A binder to the acyl-CoA thioester hydrolase YbgC faces a chemically mixed site, built from strands and helices, where nonpolar side chains lie among charged ones. It must cover the nonpolar surface without leaving polar groups short of partners. All structures and outcomes here are computational predictions, and none has been tested in an assay.

The target sequence is: MFSWPIRVYYEDTDAGGVVYHGQYLAFLERARTEMLRERGFHQQRLLEEQLGFVVRKLTIDYHHPARLDDLLEVRSEITDIRRASLTFTQTLMHKNGTLLCRAEVLVACVNISLMKPVALPESIVAEFKQ

The starting nanobody is: QVQLQESGGGLVQAGGSLRLSCAASGTDFSIIMAGWYRQAPGKEREFVATILSLGTIIYADSVKGRFTISRDNAKNTVYLQMNSLKPEDTAVYYCAVLVEGEDDGGYSKSYWGQGTQVTVSS

Predicted starting complex, target first:
Amino acid sequence: MFSWPIRVYYEDTDAGGVVYHGQYLAFLERARTEMLRERGFHQQRLLEEQLGFVVRKLTIDYHHPARLDDLLEVRSEITDIRRASLTFTQTLMHKNGTLLCRAEVLVACVNISLMKPVALPESIVAEFKQ
Amino acid sequence: QVQLQESGGGLVQAGGSLRLSCAASGTDFSIIMAGWYRQAPGKEREFVATILSLGTIIYADSVKGRFTISRDNAKNTVYLQMNSLKPEDTAVYYCAVLVEGEDDGGYSKSYWGQGTQVTVSS
């Protein structure tokens, strides 16, 4: 289980101090990026190999709103590994233990030069396979 | 099911600028990745620029600092602003997209435009 902290800033919120629905996606994306980085899979290194990750499908359930100046935690786990895709299960928690949202994110590995899905690098599969 | 129409190509002097547009049309599609590619005579098609999920942008080294890719989601249109053009940029430029269709079994599919000619004279 990977954990990443998030502070809600003014730019994340509407006039009432409530986080925009779309901003939750950015919080979750940062956590996925940092989860891969912690294991040595930097975005820049992958790009040098002409590989990228794209979100194919995202399902998100909103439970409670996040607000300005909240301290949050994204908990991330890779729950499925296919030849050319990873499924992340992510929860966004308030520091007080309240569940704010839950998401499943299907991410495809693509070759950017060919504009097509390709197999995940064996190193990523080995690192996250159980 | 998805059709791409490039426009904005033409003849320009070295040092000049062009803006390419790629309009996507069709039914029941979502673009999850978009990009520009080019093919010069006698050479293989090469990557120019792409927009990935959440707005990550990648450029080929040969165009960094001169070209800018952008996207208007409301119009399903992708743009390539090309500045400081060089004769080496002469090519047919292709727009490409990766889409997720409702009824195609959950597999992503790529679509390519017919291309637009860019010619940069010295």

Numbering is sequential along each chain, not by an antibody scheme, and mutations are always in the binder. At the outset, binder M33 lies against target V54, V110, I112 and M115. Framework Y37 hydrogen bonds to the backbone of target I112, CDR2 meets target V54 and V55, and binder E100 forms a salt bridge with target R56. Each variant is compared with the reference, the best design up to that point.

## Positions 98 and 107

Mutating L to Y at position 98 and Y to L at position 107 is predicted to destabilize the complex severely. Both CDR3 residues originally only graze the target, L98 near V110 and M115, and Y107 near R56. The variant has no reliable bound arrangement, so the cause is unclear, and the starting design remains the reference.

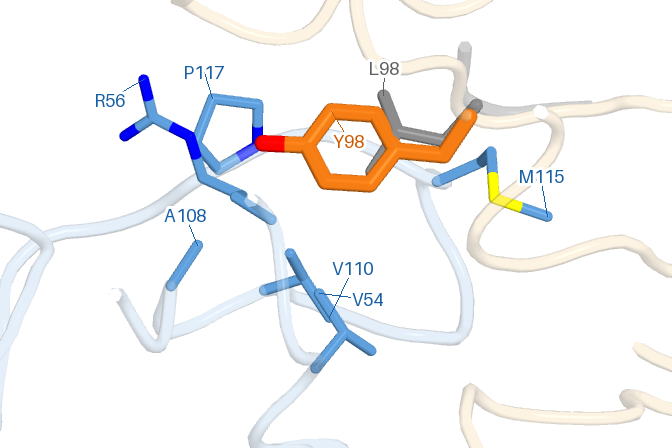
L to Y at position 98, with the old side chain in gray, the new one in orange, and target residues including V110, M115 and P117 in blue. Dashes in these pictures mark polar contacts in a single prediction; the discussion ignores those that don't recur across predictions.

## Position 106

G to D at position 106 is predicted to leave binding essentially unchanged. Either residue hydrogen bonds to target R56 through its backbone, and the added carboxylate finds no partner. The mutation is not kept.

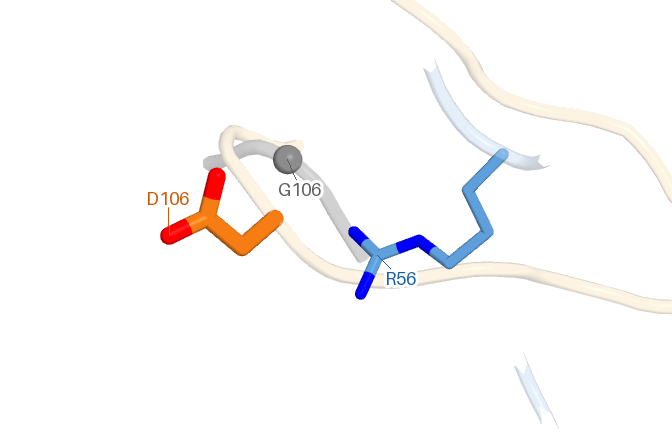
G to D at position 106, beside target R56.

## Positions 32 and 103

With I to Y at position 32 and D to N at position 103, the nanobody is expected to be a stronger binder. In CDR1, I32 touches only target R56, whereas Y32 also covers V54 and A108, plausibly because a broad ring suits the strand surface. Binder L98 settles against target V110 and M115, while binder L54 leaves target E29. Position 103 makes no lasting contact in either form, though its contribution cannot be separated. Both mutations enter the reference.

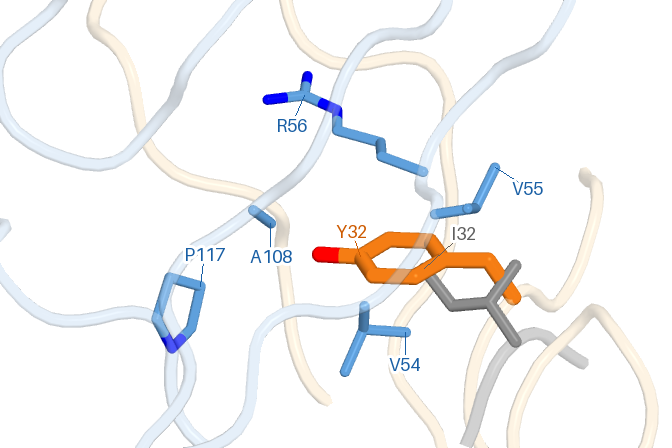
I to Y at position 32, with target V54, R56 and A108.

## Positions 54 and 106

Combining L to F at position 54 with G to D at position 106 is predicted to boost binding. In CDR2, the phenyl ring extends leucine's contact with target V55 to the nonpolar L25 and L58. Binder D106 now lies against target R82 and A84 and hydrogen bonds to R56, S85 and the backbone of R83 and A84. Binder G105 also gains a backbone bond to target R56.

The aspartate made little difference alone in the starting design, so its value may depend on context, or the gain may come from F54. Both are carried forward.

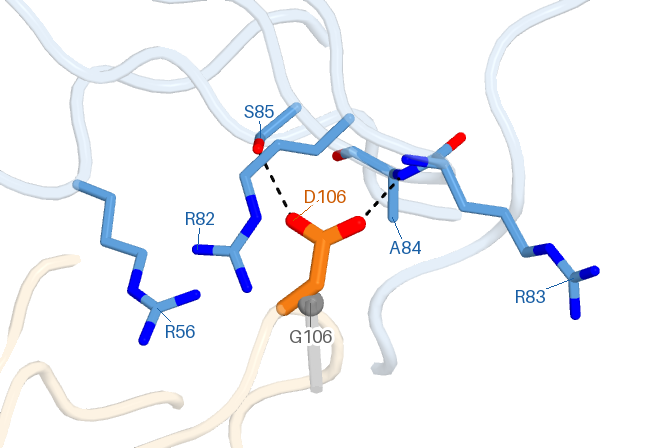
G to D at position 106, with target R56, R82, R83, A84 and S85.

## Positions 54 and 105

F to M at position 54, together with G to R at position 105, is predicted to diminish binding sharply. Methionine still reaches target L25 and V55 but not L58. Binder R105 loses glycine's backbone bond to target R56, and neighboring D106 loses its hold on R56 and R82. Placing a positive charge near these arginines may be unfavorable. The variant is discarded.

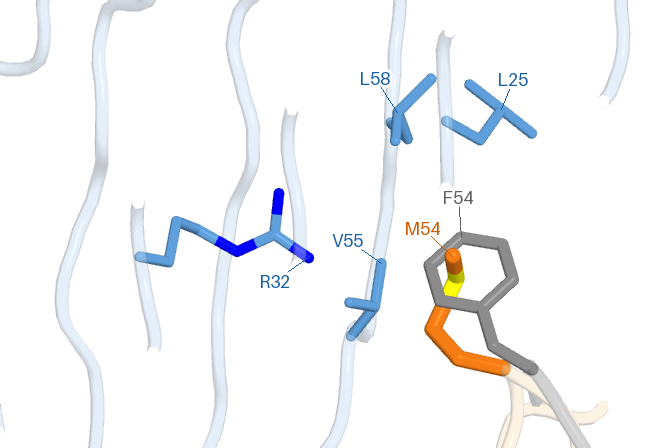
F to M at position 54, with target L25, V55 and L58.

## Positions 105 and 110

A much weaker binder is expected from G to A at position 105 with S to R at position 110. Binder R110 keeps serine's contact with target M115 and adds a hydrogen bond to the L114 backbone. However, binder positions 105 and 106 both lose their backbone bonds to target R56. Even a methyl group may disturb a loop shape that glycine permits. Neither mutation is retained.

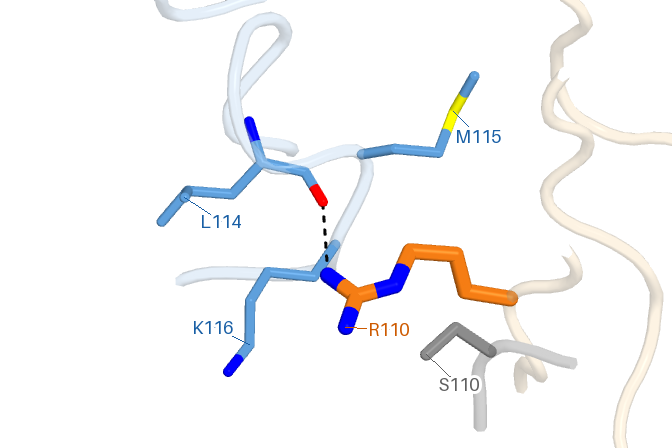
S to R at position 110, with target L114, M115 and K116.

## Positions 32 and 107

The variant with Y to E at position 32 and Y to I at position 107 is predicted to destabilize the complex greatly. Binder Y32 spans target V54, V55, R56 and A108, but glutamate keeps only V54 and forms no salt bridge with R56. Binder Y107, which in this reference rests against target R83, A84, P117 and V118, gives way to an isoleucine that merely brushes P117. Lost aromatic surface is a likely explanation, and both tyrosines stay.

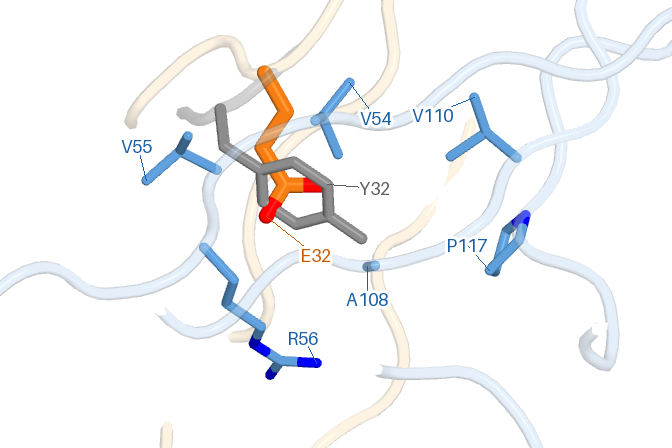
Y to E at position 32, with target V54, V55, R56 and A108.

## Positions 52 and 97

Changing L to K at position 52 and V to I at position 97 is predicted to diminish binding drastically. In the reference, binder L52 lies against target V54, and binder V97 scarcely meets M115. The variant cannot be placed with confidence. A charge beside the nonpolar valine could be costly, but this is untested alone, and the pair is dropped.

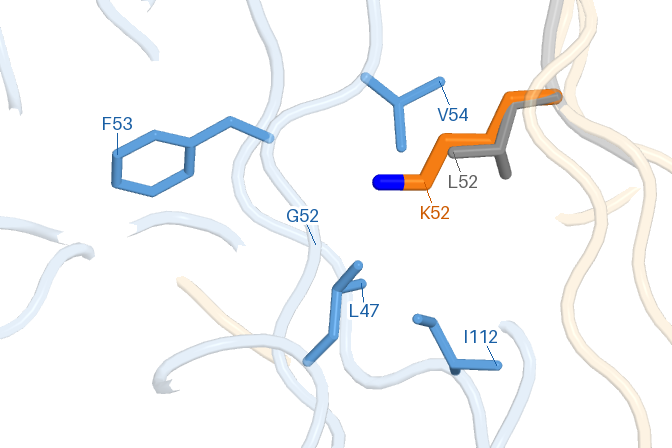
L to K at position 52, laid onto the earlier design's pose near target L47, V54 and I112.

## Positions 98 and 105

L to A at position 98 with G to Y at position 105 is expected to give a far weaker binder. No dependable complex emerges. Alanine is probably too short to replace leucine against target V110, M115 and P117, and tyrosine may disrupt the loop where glycine bonds to target R56. The reference stands.

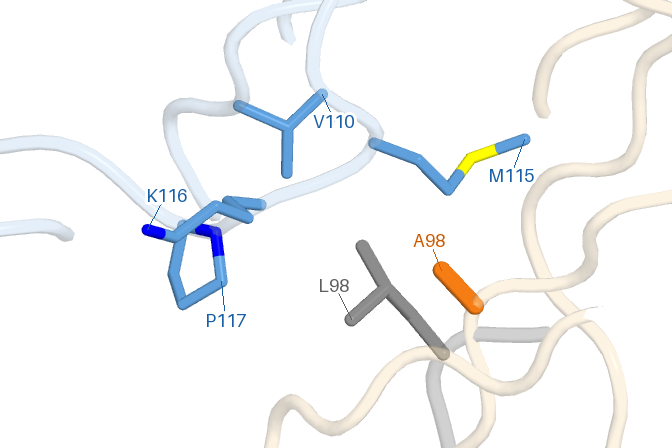
L to A at position 98, with target V110, M115 and P117.

## Positions 34 and 53

A large destabilization of the complex is predicted for A to F at position 34 with S to Y at position 53. Binder A34 only skims target M115, while binder S53 hydrogen bonds to the backbone of target V55. Two bulky rings may crowd these positions, although the variant's placement is too uncertain to show it. Neither is kept.

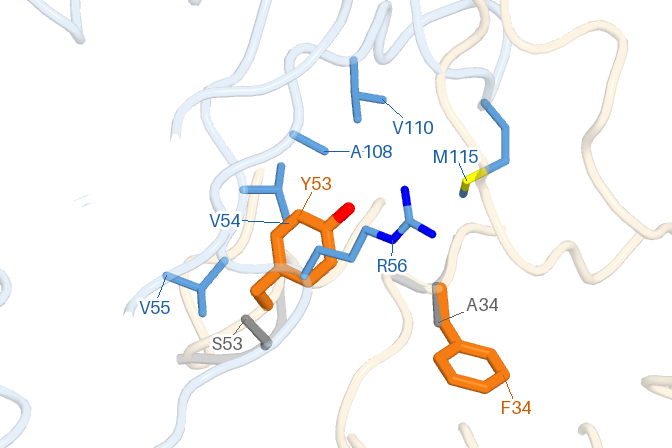
S to Y at position 53 and A to F at position 34, laid onto the earlier design's pose near target V54, V55 and M115.

## Positions 105 and 107

Introducing G to D at position 105 and Y to P at position 107 is predicted to diminish binding substantially. Binder D105 gives up the bond to target R56 and only grazes R82. Proline gains a backbone bond to R56 but loses tyrosine's broad contact, and binder D106 detaches from target R82 and the R83 and A84 backbone. An extra acid near arginines is apparently not enough, and the variant is set aside.

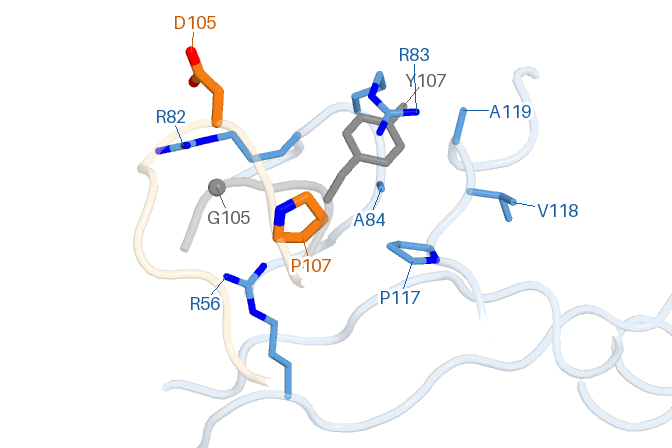
Y to P at position 107 and G to D at position 105, with target R56, R82, R83 and P117.

## Positions 35 and 97

G to I at position 35 and V to S at position 97 yield what is expected to be a much weaker binder. Both original residues have only marginal contact with target M115, and the variant has no credible binding mode. The contacts do not explain the loss, which might arise within the nanobody's own fold. The reference is unchanged.

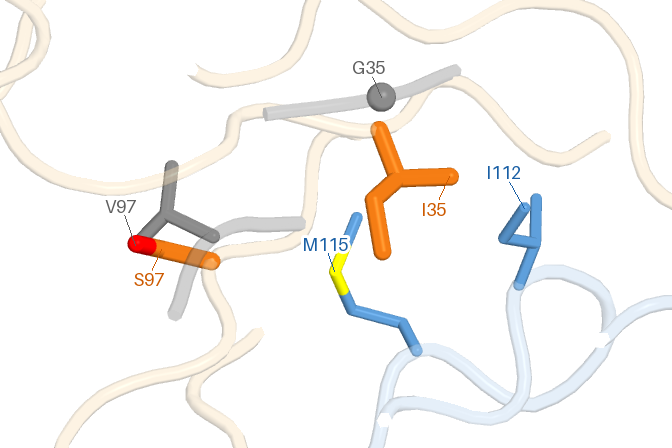
G to I at position 35 and V to S at position 97, laid onto the earlier design's pose near target I112 and M115.

## Positions 35 and 54

Pairing G to P at position 35 with F to A at position 54 is predicted to destabilize the complex markedly. Its geometry is left uncertain. Alanine removes the ring that meets target L25, V55 and L58, and proline, at a position hardly touching the target, could strain the binder's backbone. Both are rejected.

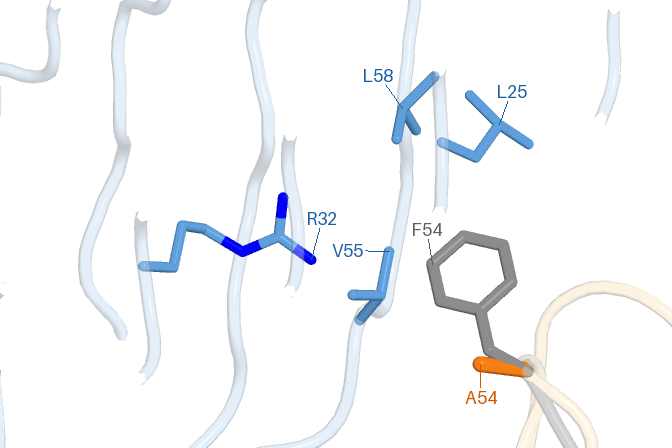
F to A at position 54, laid onto the earlier design's pose near target L25, V55 and L58.

## Positions 96 and 106

With A to N at position 96 and D to S at position 106, predicted binding is greatly diminished, and no trustworthy complex is obtained. Asparagine puts a polar amide where alanine meets target M115, while serine may be unable to sustain aspartate's network around target R82 to S85. Either could be responsible, and neither is adopted.

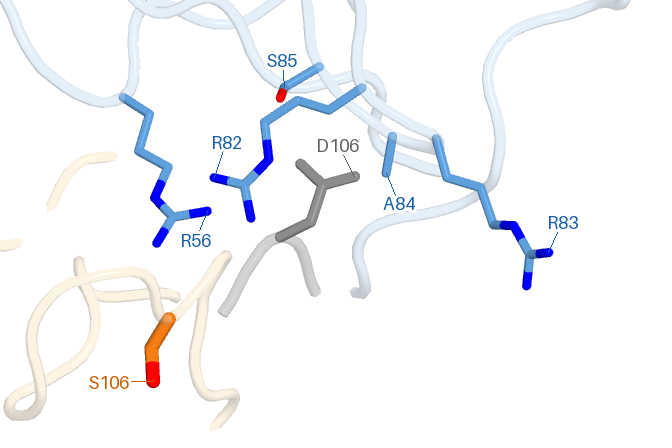
D to S at position 106, laid onto the earlier design's pose near target R56, R82, A84 and S85.

## Positions 97 and 107

V to Y at position 97 with Y to W at position 107 is expected to make a far weaker binder. Position 97 stays peripheral, and tryptophan keeps tyrosine's contacts while adding a backbone bond to target R56. Elsewhere, binder F54 gains target E29 but loses L58, and binder Y32 and L98 lose target A108 and P117, respectively. These shifts hardly account for so large a drop. The reference is retained.

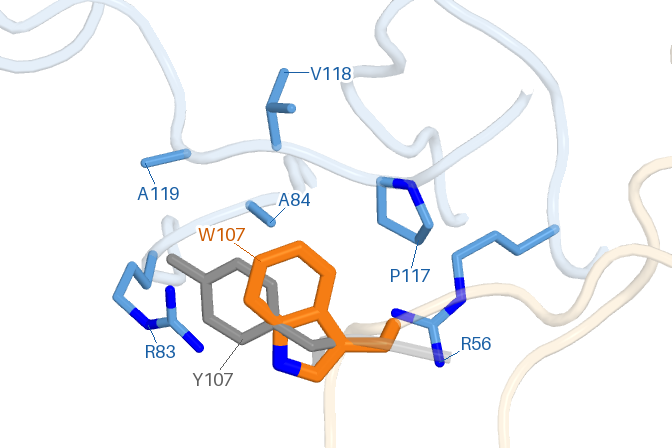
Y to W at position 107, with target R56, R83, A84, P117 and V118.

## Position 104

Alone, D to P at position 104 is predicted to destabilize the complex severely. The aspartate has only a glancing contact with target R56, yet the variant lacks a convincing bound structure. Proline may restrict the CDR3 backbone just before G105 and D106, or the lost charge may matter. The aspartate stays.

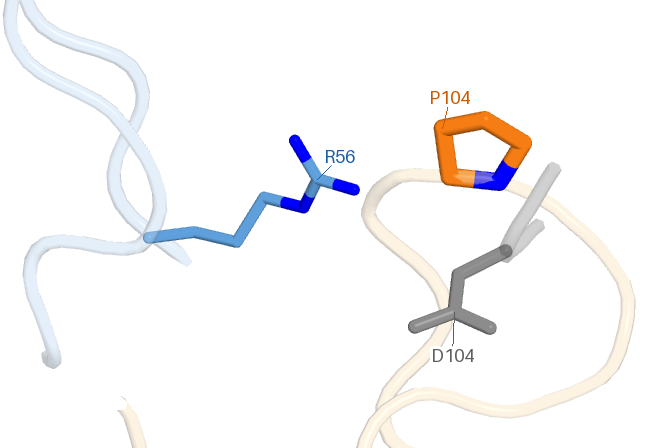
D to P at position 104, beside target R56.

## Position 55

G to L at position 55 is predicted to boost binding. Glycine has no persistent contact, whereas leucine lies against A26 and E29 on a target helix and bonds to E29 through its backbone. Binder S53 trades the target V55 backbone for E29, and binder L52 gains target G52 and a backbone-to-backbone bond with V55. Binder Y32 and M33 lose target A108 and I112, respectively. The leucine appears to reseat CDR2 between helix and strand, and it is kept.

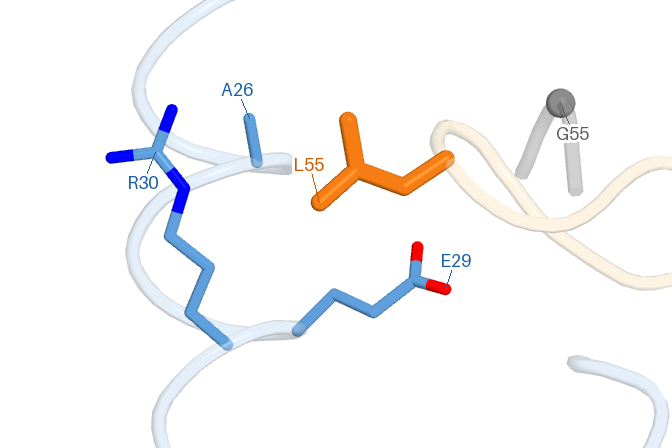
G to L at position 55, with the old binder laid onto the new pose beside target A26, E29 and R30.

## The resulting design

This last variant is the best overall, with a confidently modelled interface, and is expected to be a far stronger binder than the start. It carries Y32, F54, L55, N103 and D106.

Its sequence is: QVQLQESGGGLVQAGGSLRLSCAASGTDFSIYMAGWYRQAPGKEREFVATILSFLTIIYADSVKGRFTISRDNAKNTVYLQMNSLKPEDTAVYYCAVLVEGENDGDYSKSYWGQGTQVTVSS

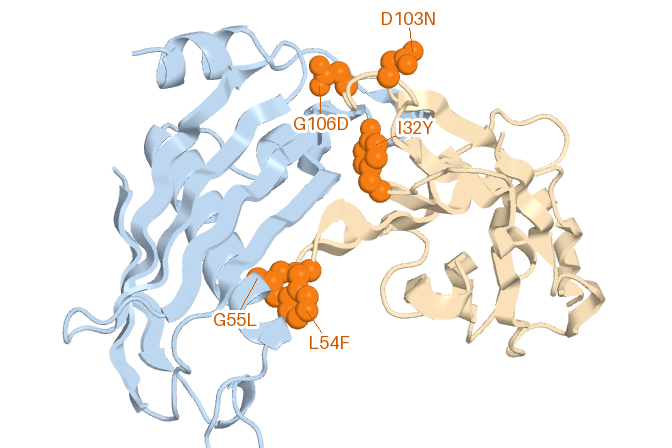
The final complex, with the target in pale blue, the binder in pale orange and side chains that differ from the start as orange spheres.

## What the target asks of a binder

The predictions favor nonpolar cover for target V54, V110, I112, M115 and P117, supplied by binder Y32, M33, F47, L52, A96, L98 and W112, with Y37 bonding to the target backbone. At the helix, they favor an aromatic residue at binder position 54, finally against target G22, L25 and A26, and leucine at 55, the only gain traced to a single mutation. Target E29 takes hydrogen bonds from binder residues 53 to 56. The target's arginines suit well-placed acids, with binder E100 pairing with R56 and D106 with R82, while glycine at binder position 105 offers its backbone to R56.

The predictions disfavor proline at binder position 104. With less certainty, because the mutations came in pairs, they argue against replacing G105 or Y107, shrinking F54 or L98, putting charge at 32 or 52, and altering positions 34, 35 and 97, however little these touch the target.